Designing a nanobody against Arabidopsis SSL2

The target was STRICTOSIDINE SYNTHASE-LIKE 2 (SSL2) from Arabidopsis thaliana.

Target sequence: EGPKHGGESMLTVQIPDFRLIPTTGALGPESFVFDFFGDGPYTGLSDGRIVKWLANESRWIDFAVTTSAREGCEGPHEHQRTEHVCGRPLGLAFDKSTGDLYIADAYMGLLKVGPTGGVATQVLPRELNEALRFTNSLDINPRTGVVYFTDSSSVYQRRNYIGAMMSGDKTGRLMKYDNTKQVTTLLSNLAFVNGVALSQNGDYLLVVETAMCRILRYWLNETSVKSQSHDNYEIFAEGLPGFPDNIKRSPRGGFWVGLNTKHSKLTKFAMSNAWLGRAALGLPVDWMKVHSVWARYNGNGMAVRLSEDSGVILEVFEGKNENKWISISEVEEKDGTLWVGSVNTPFAGMYKI

Starting nanobody (VHH) sequence: QVQLVETGGGLVQPGGSLRLSCTASGFTFDDYAMNWVRQAPGKGLEWLSGISGNSGSISYADSVKGRFTISRDNAKNTLYLQMNSLQPDDTAVYFCAKDSYYDFWSGYLDYWGQGTQVTVSS

The predicted pose of the binder on its target:
Amino acid sequence: EGPKHGGESMLTVQIPDFRLIPTTGALGPESFVFDFFGDGPYTGLSDGRIVKWLANESRWIDFAVTTSAREGCEGPHEHQRTEHVCGRPLGLAFDKSTGDLYIADAYMGLLKVGPTGGVATQVLPRELNEALRFTNSLDINPRTGVVYFTDSSSVYQRRNYIGAMMSGDKTGRLMKYDNTKQVTTLLSNLAFVNGVALSQNGDYLLVVETAMCRILRYWLNETSVKSQSHDNYEIFAEGLPGFPDNIKRSPRGGFWVGLNTKHSKLTKFAMSNAWLGRAALGLPVDWMKVHSVWARYNGNGMAVRLSEDSGVILEVFEGKNENKWISISEVEEKDGTLWVGSVNTPFAGMYKI
Amino acid sequence: QVQLVETGGGLVQPGGSLRLSCTASGFTFDDYAMNWVRQAPGKGLEWLSGISGNSGSISYADSVKGRFTISRDNAKNTLYLQMNSLQPDDTAVYFCAKDSYYDFWSGYLDYWGQGTQVTVSS
């Protein structure tokens, strides 16, 4: 865990060449993807739009929306109160064979839109798509087109995420959608399942369990099975220094994981005693406000790059002073640049390494 | 009831300066970060700057860094934006926005003012 593991050292990334890039008209550029031309990134925003960065013009353009009902969605208002109507795109991935963008929208389910953008449409049959209560993340095998995606909870929508964190809910699922047009559940009983990332060779998935502060490895090939468990999975990383969100493969090897909030002794105690969370939810307390006050003193968003072989921390991204992030949802690394996101900031971070 | 009222907009020549003010009421002002956001004609919203509740953390968008200065006076429940070296591209409606958290990087903008027009023209 520390910087003295074998021949590897943990590095704290200090990046002096950076920009904070405002998002146009909304908040929460929390995930990023580039298209197969290398253009972008694309990101989903708090008003249900997906926008594309035009690097040569230094601006965002509208690319897609996750619902056709746009009245009251854009402009200055409290976007978190309208997400369930306007959509909230959280995960993005391109299918390289078609150029289609697949979207995990927290409220609208698994969607896709063609390479020219527009209004996204449901991928799954209506009944199956409606069973997705909190669609969070996805990744796509570029060789096969198989879509892997997560539903964080079948009980709690994103607008009620504190329940998914505190109640002991284990209704999260990891699923796939493939060329048979079937949805297959790969893992069930997950605690606030979040990011998912395919390995370089397509032989396993890494899957984040936010409420357990851990990452699981799910083997996709029976010849690669390393566990005798019924569900073909093992713990890849645990005891992370914060609550993990999205996970993305790094072109330098390993995986970046956004960590929304560092642990404290209090949060570690609460996580070890799930009944305390359930009891706390029964109190007439605004836990979002309690967390916001607590975060003023302790909030320190970070991201870690994990070794693909061992799950140990190779690098730490953590801002200081004027570059401090209270929470980080994702780091997307491309061409020597780290794109850093959060669920609620009015900007994305662009850090050249 | 949360209210944010922007003042100080107007017409100014290129290279000129303006100071915007935002008077806040209905909440404990120094408990929350405050932000400035603008909207140019035919464009989306652009975040410009944020300042933490105690002014300990301040950040600027690249487009305004070095020209604009954010500040707050917690005794007067007032947020300020000093804008220098204004250019025609700075023409926009400027909004004051309250953050839901103490620091502007982790929250969302839960309350907005009505905005004040700034026009930079010769």

None of these binders was made or assayed, so all structures and binding effects are predictions.

1. G53S, in the binder's CDR2 (numbered sequentially along the chain), was predicted to be neutral. The starting design could not be placed reliably on the target, and replacing a flexible glycine with a small polar residue did not alter that. The starting design remained the incumbent, the best design so far and the parent of the next mutant.

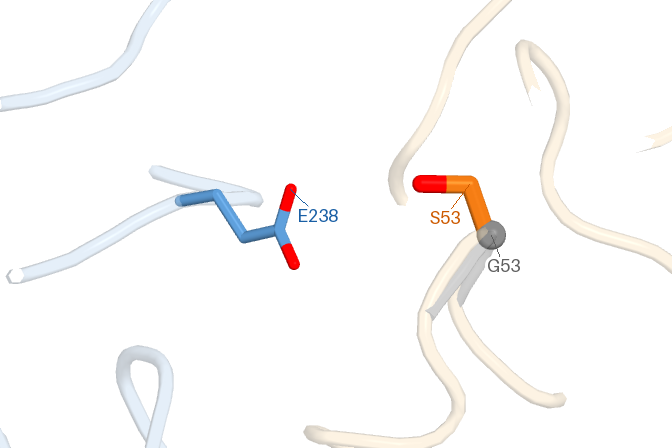
G53S near target Glu238, with the old side chain in gray, the new one in orange and target residues in blue. These views use one predicted model apiece and draw its polar contacts as dashes; the discussion ignores those that don't recur across predictions.

2. D99G, in CDR3, made no predicted difference. It removed a negative charge and gave the backbone more freedom, but the binder still had no well-defined position on SSL2, and the change was dropped.

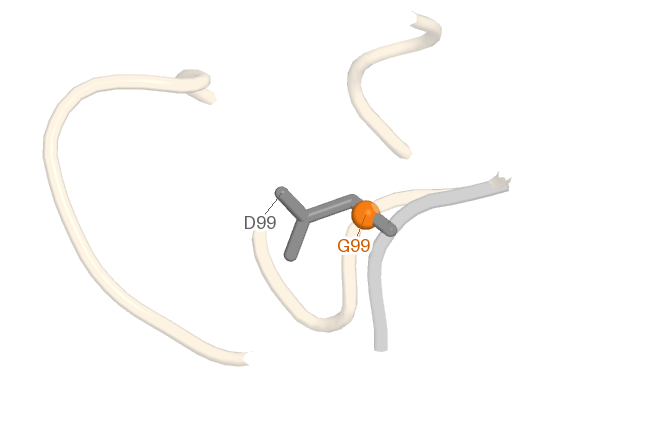
D99G, with no target residue near enough to be drawn.

3. D99E, at the same CDR3 position, also came out neutral in the prediction. Glutamate kept the charge and extended it by one methylene. The binding mode stayed unresolved, so Asp99 was retained.

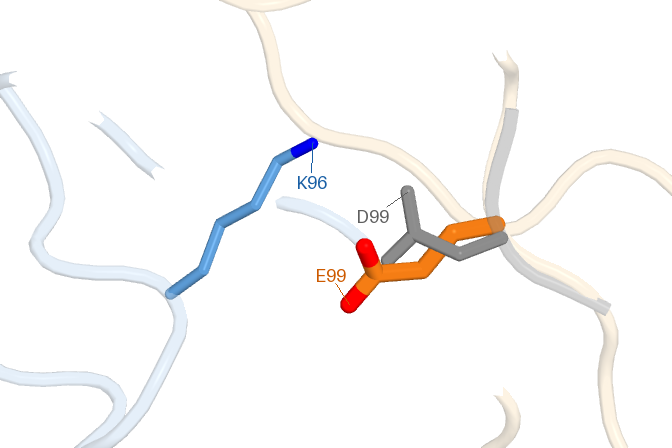
D99E, shown with target Lys96.

4. For Y102S, further along CDR3, the prediction was as poor as for the incumbent. Serine kept a hydroxyl while giving up the aromatic ring, but without a credible complex there were no contacts to compare. The incumbent stood.

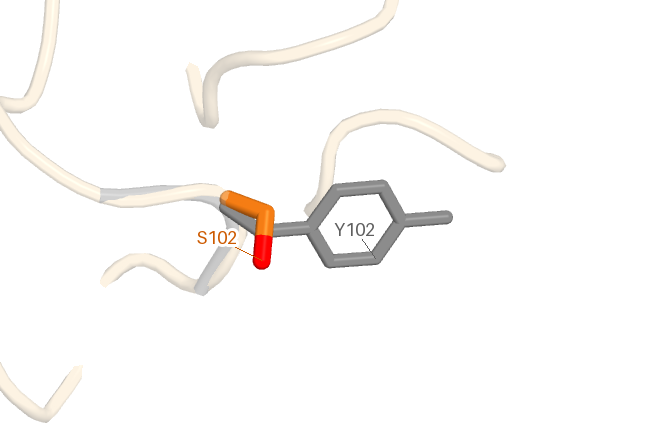
Y102S, with no target residue within drawing range.

5. L109M, late in CDR3, was predicted to be tolerated, with no evident gain. A branched hydrophobic side chain became a longer, more flexible one, and the placement remained uncertain. This mutant nevertheless became the incumbent, so Met109 was carried forward on what amounted to a tie.

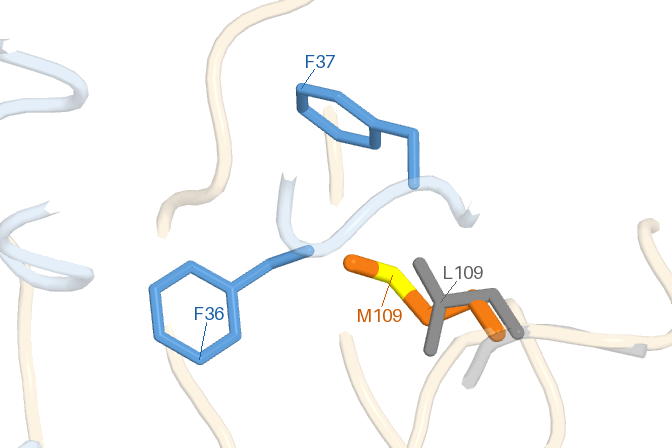
L109M beside target Phe36 and Phe37.

6. G50E in CDR2, A61P in the framework and S106W in CDR3 were together predicted to be neutral. Adding an acid, a rigid proline and a large aromatic ring produced no dependable interface, and the set was discarded.

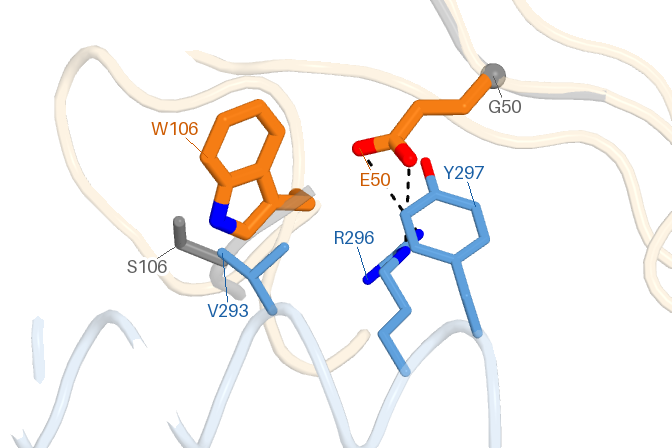
S106W and G50E, with target Val293, Arg296 and Tyr297.

7. Pairing D99A with M109L, both in CDR3, left predicted binding equally poor. Because Leu109 was restored, this was simply the starting design with Ala99. Glycine, glutamate and alanine at that position had each left the binder without a settled site, and the incumbent kept Asp99 and Met109.

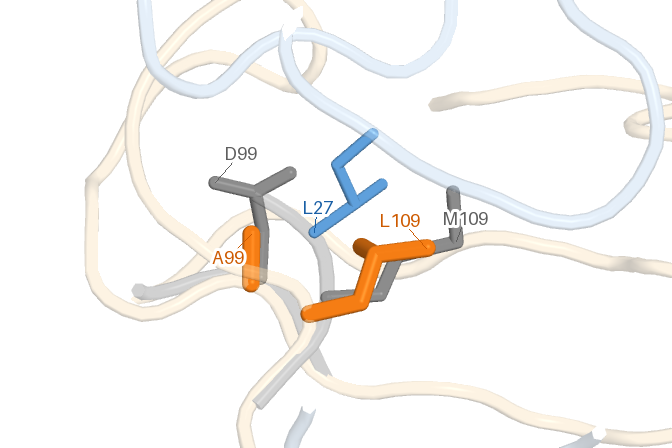
M109L and D99A, shown with target Leu27.

8. G50E and S106W, this time without the framework proline, were again predicted to be neutral. The complex was too uncertain to say what either side chain touched. Omitting A61P had not rescued the combination, and neither change was kept.

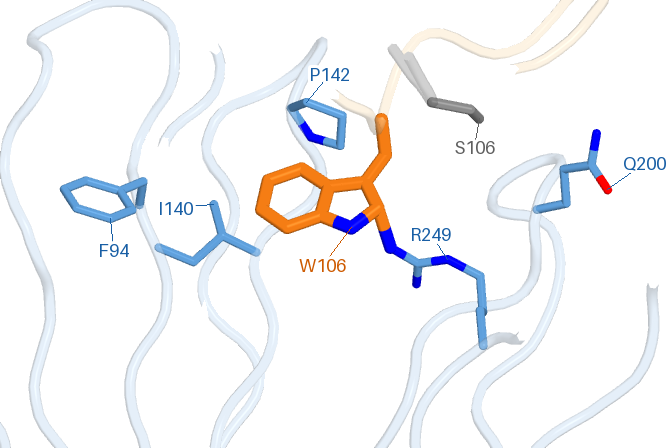
S106W with target Phe94, Ile140, Pro142, Gln200 and Arg249.

9. The CDR3 changes W105Y and M109L had no predicted effect, and the incumbent stayed. This was the starting design with a smaller, more polar aromatic residue at position 105, and it too lacked a reliable placement. A tie between two such designs said little about whether the position would matter in a formed interface.

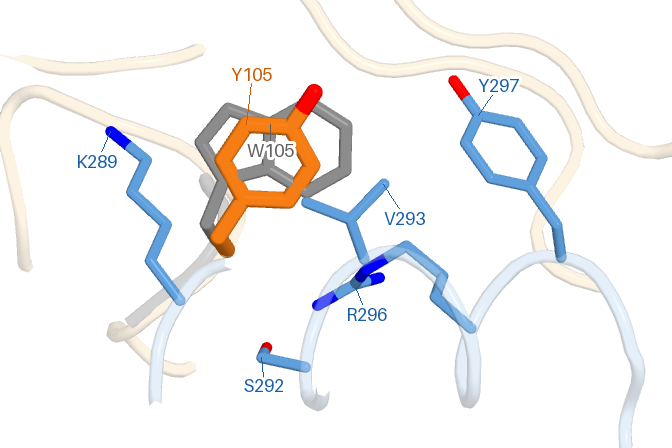
W105Y with target Lys289, Ser292, Val293, Arg296 and Tyr297.

10. The framework changes T7S and A61P, combined with S106W in CDR3, were predicted to be strongly advantageous. The binder now settled on a site made mostly of target loops. Its Trp106 lay against target Asn141, Pro142, Gln200, Asn201 and Gly202 and hydrogen-bonded to the Gln200 backbone. An indole suits such a surface, offering a broad face to proline and amide groups and an NH to a backbone carbonyl. Neither Ser7 nor Pro61 made lasting contact with the target, which made Trp106 the most plausible direct contributor, but no mutant isolated it. Mutant 6 had also carried Trp106 and Pro61, so Glu50 may have interfered there, or Ser7 may have helped indirectly here. All three changes passed into the new incumbent.

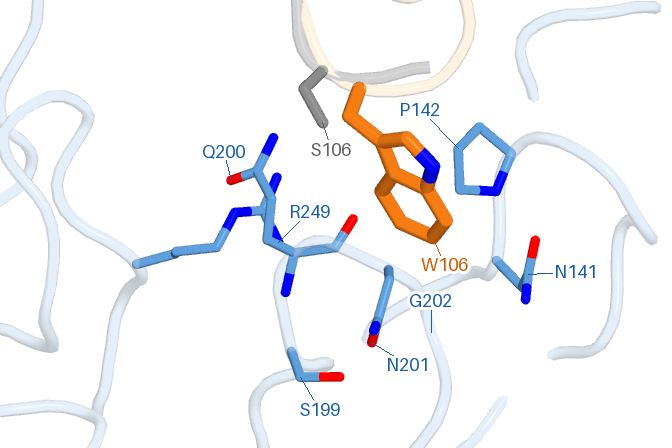
S106W with target Asn141, Pro142, Ser199, Gln200, Asn201, Gly202 and Arg249.

11. L45R, on the framework face that meets the light chain in conventional antibodies, was predicted to be advantageous. Leu45 had rested against target Phe37. Arg45 preserved that contact and added a salt bridge to target Asp39, probably because its aliphatic stem could stand in for leucine while its charged tip reached the acid. Elsewhere, binder Trp47 gained contact with target Ser97, binder Trp106 with target Leu198, and binder Tyr108 with target Gly38, while binder Tyr101 left target Gln200. Some of the benefit may therefore have come from a wider adjustment of the fit. Arg45 joined the incumbent.

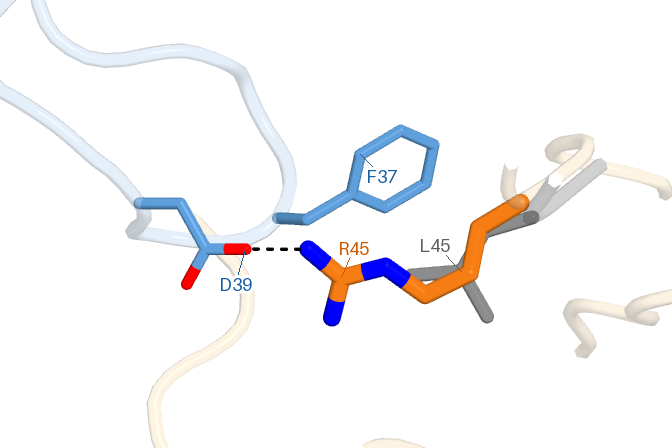
L45R beside target Phe37 and Asp39.

12. F104E, in CDR3, was predicted to be severely damaging. Phe104 had hydrogen-bonded through its backbone to target Lys96, whereas Glu104 only grazed target Arg143. Binder Tyr108 also lost its packing against target Phe36 and Gly38 and its hydrogen bond to target Asp335. New hydrogen bonds from binder Asn35 to target Lys96 and from binder Ser57 to target Arg143 did not compensate, nor did the return of binder Tyr101 to target Gln200. Since glutamate could in principle make the same backbone bond, the phenyl ring may have mattered by holding CDR3 in shape. The incumbent kept Phe104.

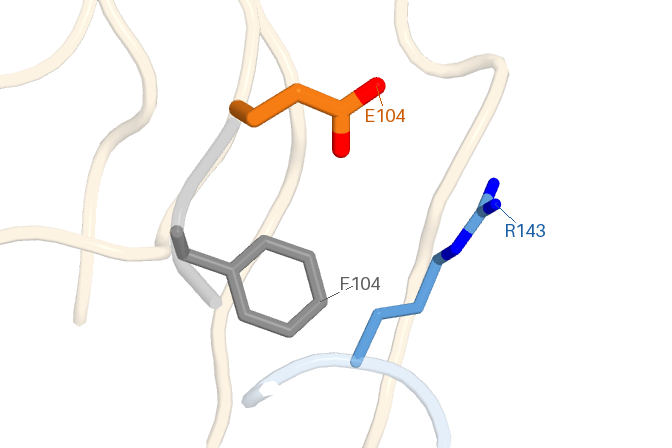
F104E, shown with target Arg143.

13. Combining the framework reversion R45L with W105Y in CDR3 was also predicted to be severely damaging. In the incumbent, Arg45 had engaged target Phe37 and Asp39, and Trp105 had lain against target Lys96, Pro142 and Arg143. The mutant could no longer be placed with confidence. Losing the salt bridge was not the whole explanation, because mutant 10 had formed a defined complex with Leu45 and differed from this one only at position 105. That comparison implicated Tyr105, whose smaller ring perhaps covered the proline and the stems of the two basic residues less well. Both changes were rejected.

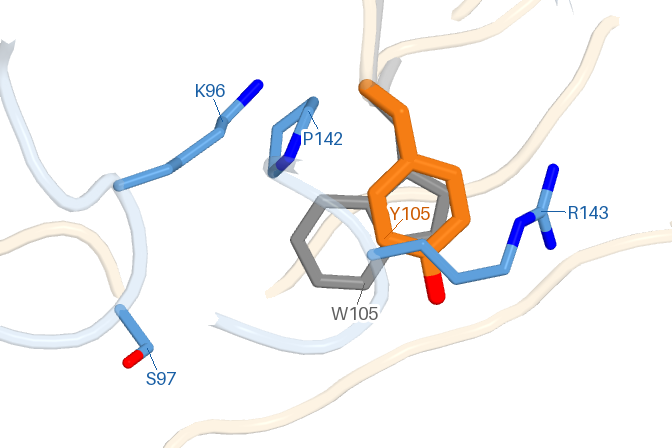
W105Y with target Lys96, Ser97, Pro142 and Arg143.

14. A mutant carrying G50E in CDR2, F95Y in the framework and F104S in CDR3 was predicted to be damaging. Gly50 had made no persistent contact, while Glu50 formed salt bridges with target Lys96 and Arg143. Position 95 had no stable partner on the target in either form. Ser104 hydrogen-bonded to target Gln200, but the backbone bond to Lys96 was gone. Binder Trp105 also left Lys96 and picked up target Asn141 and Asn201, and binder Tyr101 reached target Pro251. A CDR3 loop rearranged by the loss of Phe104 would fit both this result and mutant 12, although the three changes could not be separated. None was adopted.

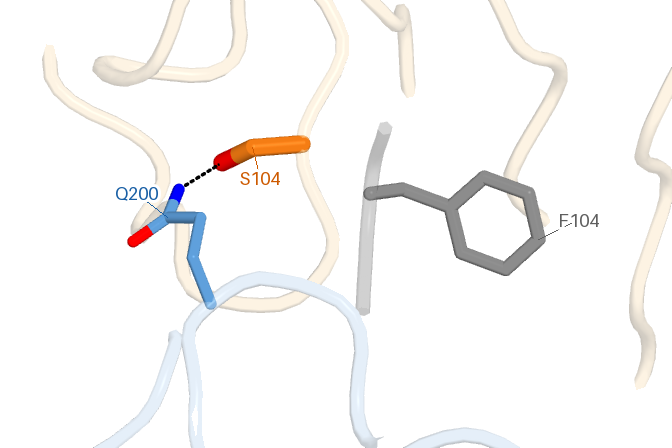
F104S beside target Gln200.

15. With G50E in CDR2 and W105Y in CDR3, the predicted effect was again damaging. Glu50 made a salt bridge to target Lys96. Tyr105 kept the packing against target Pro142 and Arg143 and hydrogen-bonded to target Asn141 and Arg143, but lacked the tryptophan's contact with Lys96. Binder Phe104 lost its backbone bond to that lysine too. Meanwhile, binder Asn35 and Ser57 gained hydrogen bonds to target Lys96 and Arg143, respectively, and binder Tyr101 met target Pro251. Polar contacts must repay the cost of shedding water, and these may have been worth less than the original CDR3 hold on Lys96. Either change could have contributed, and the incumbent stood.

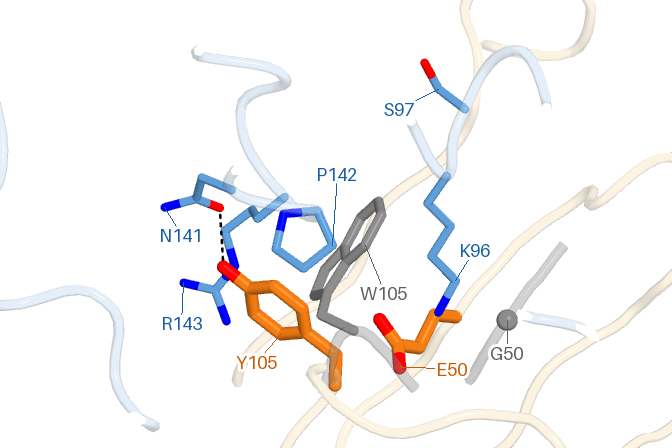
W105Y and G50E with target Lys96, Ser97, Asn141, Pro142 and Arg143.

The best design overall was mutant 11, which carried T7S, L45R, A61P, S106W and L109M. Its predicted binding was far better than that of the starting design, although its interface was modelled with only moderate confidence.

Final sequence: QVQLVESGGGLVQPGGSLRLSCTASGFTFDDYAMNWVRQAPGKGREWLSGISGNSGSISYPDSVKGRFTISRDNAKNTLYLQMNSLQPDDTAVYFCAKDSYYDFWWGYMDYWGQGTQVTVSS

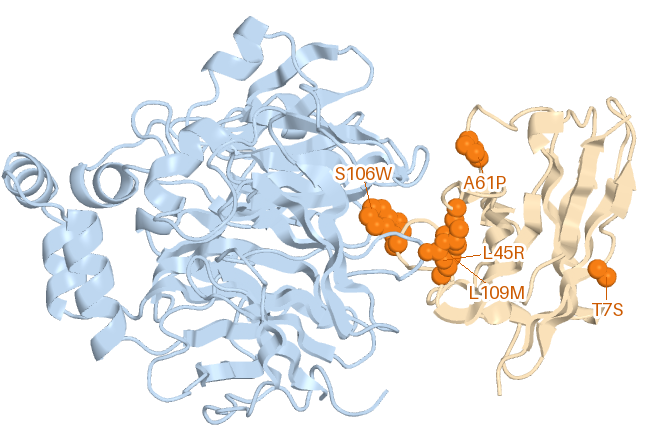
The whole final complex, with the target in pale blue, the binder in pale orange and the side chains that differ from the start as orange spheres.

The predictions favored a binder that met SSL2 with both an aromatic CDR3 and its framework face. In CDR3, that meant tryptophan at 106 against target Pro142, Leu198 and the Gln200 to Gly202 loop, and tryptophan at 105 across target Lys96, Pro142 and Arg143. Phenylalanine was preferred at 104, possibly to support the loop. Binder Tyr108 used its ring against target Phe36, Gly38 and Lys334 and hydrogen-bonded to target Asp335.

Around target Phe37, the favored design supplied hydrophobic surface from Val37, Met109, Trp112 and the stem of Arg45, whose positive tip paired with target Asp39. L45R was the only change predicted to be advantageous on its own. Binder Met109 also touched target Phe36 and shared a backbone hydrogen bond with it, though methionine was never shown to beat leucine. Binder Trp47 added aromatic packing against target Lys96 and Ser97.

The predictions argued against glutamate at 104 and, with less direct evidence, against serine there or tyrosine at 105. Glutamate at 50 never appeared in an improved design, though it was never tried alone. Near target Lys96 and Arg143, they favored keeping the CDR3 aromatics over trading them for extra salt bridges and hydrogen bonds.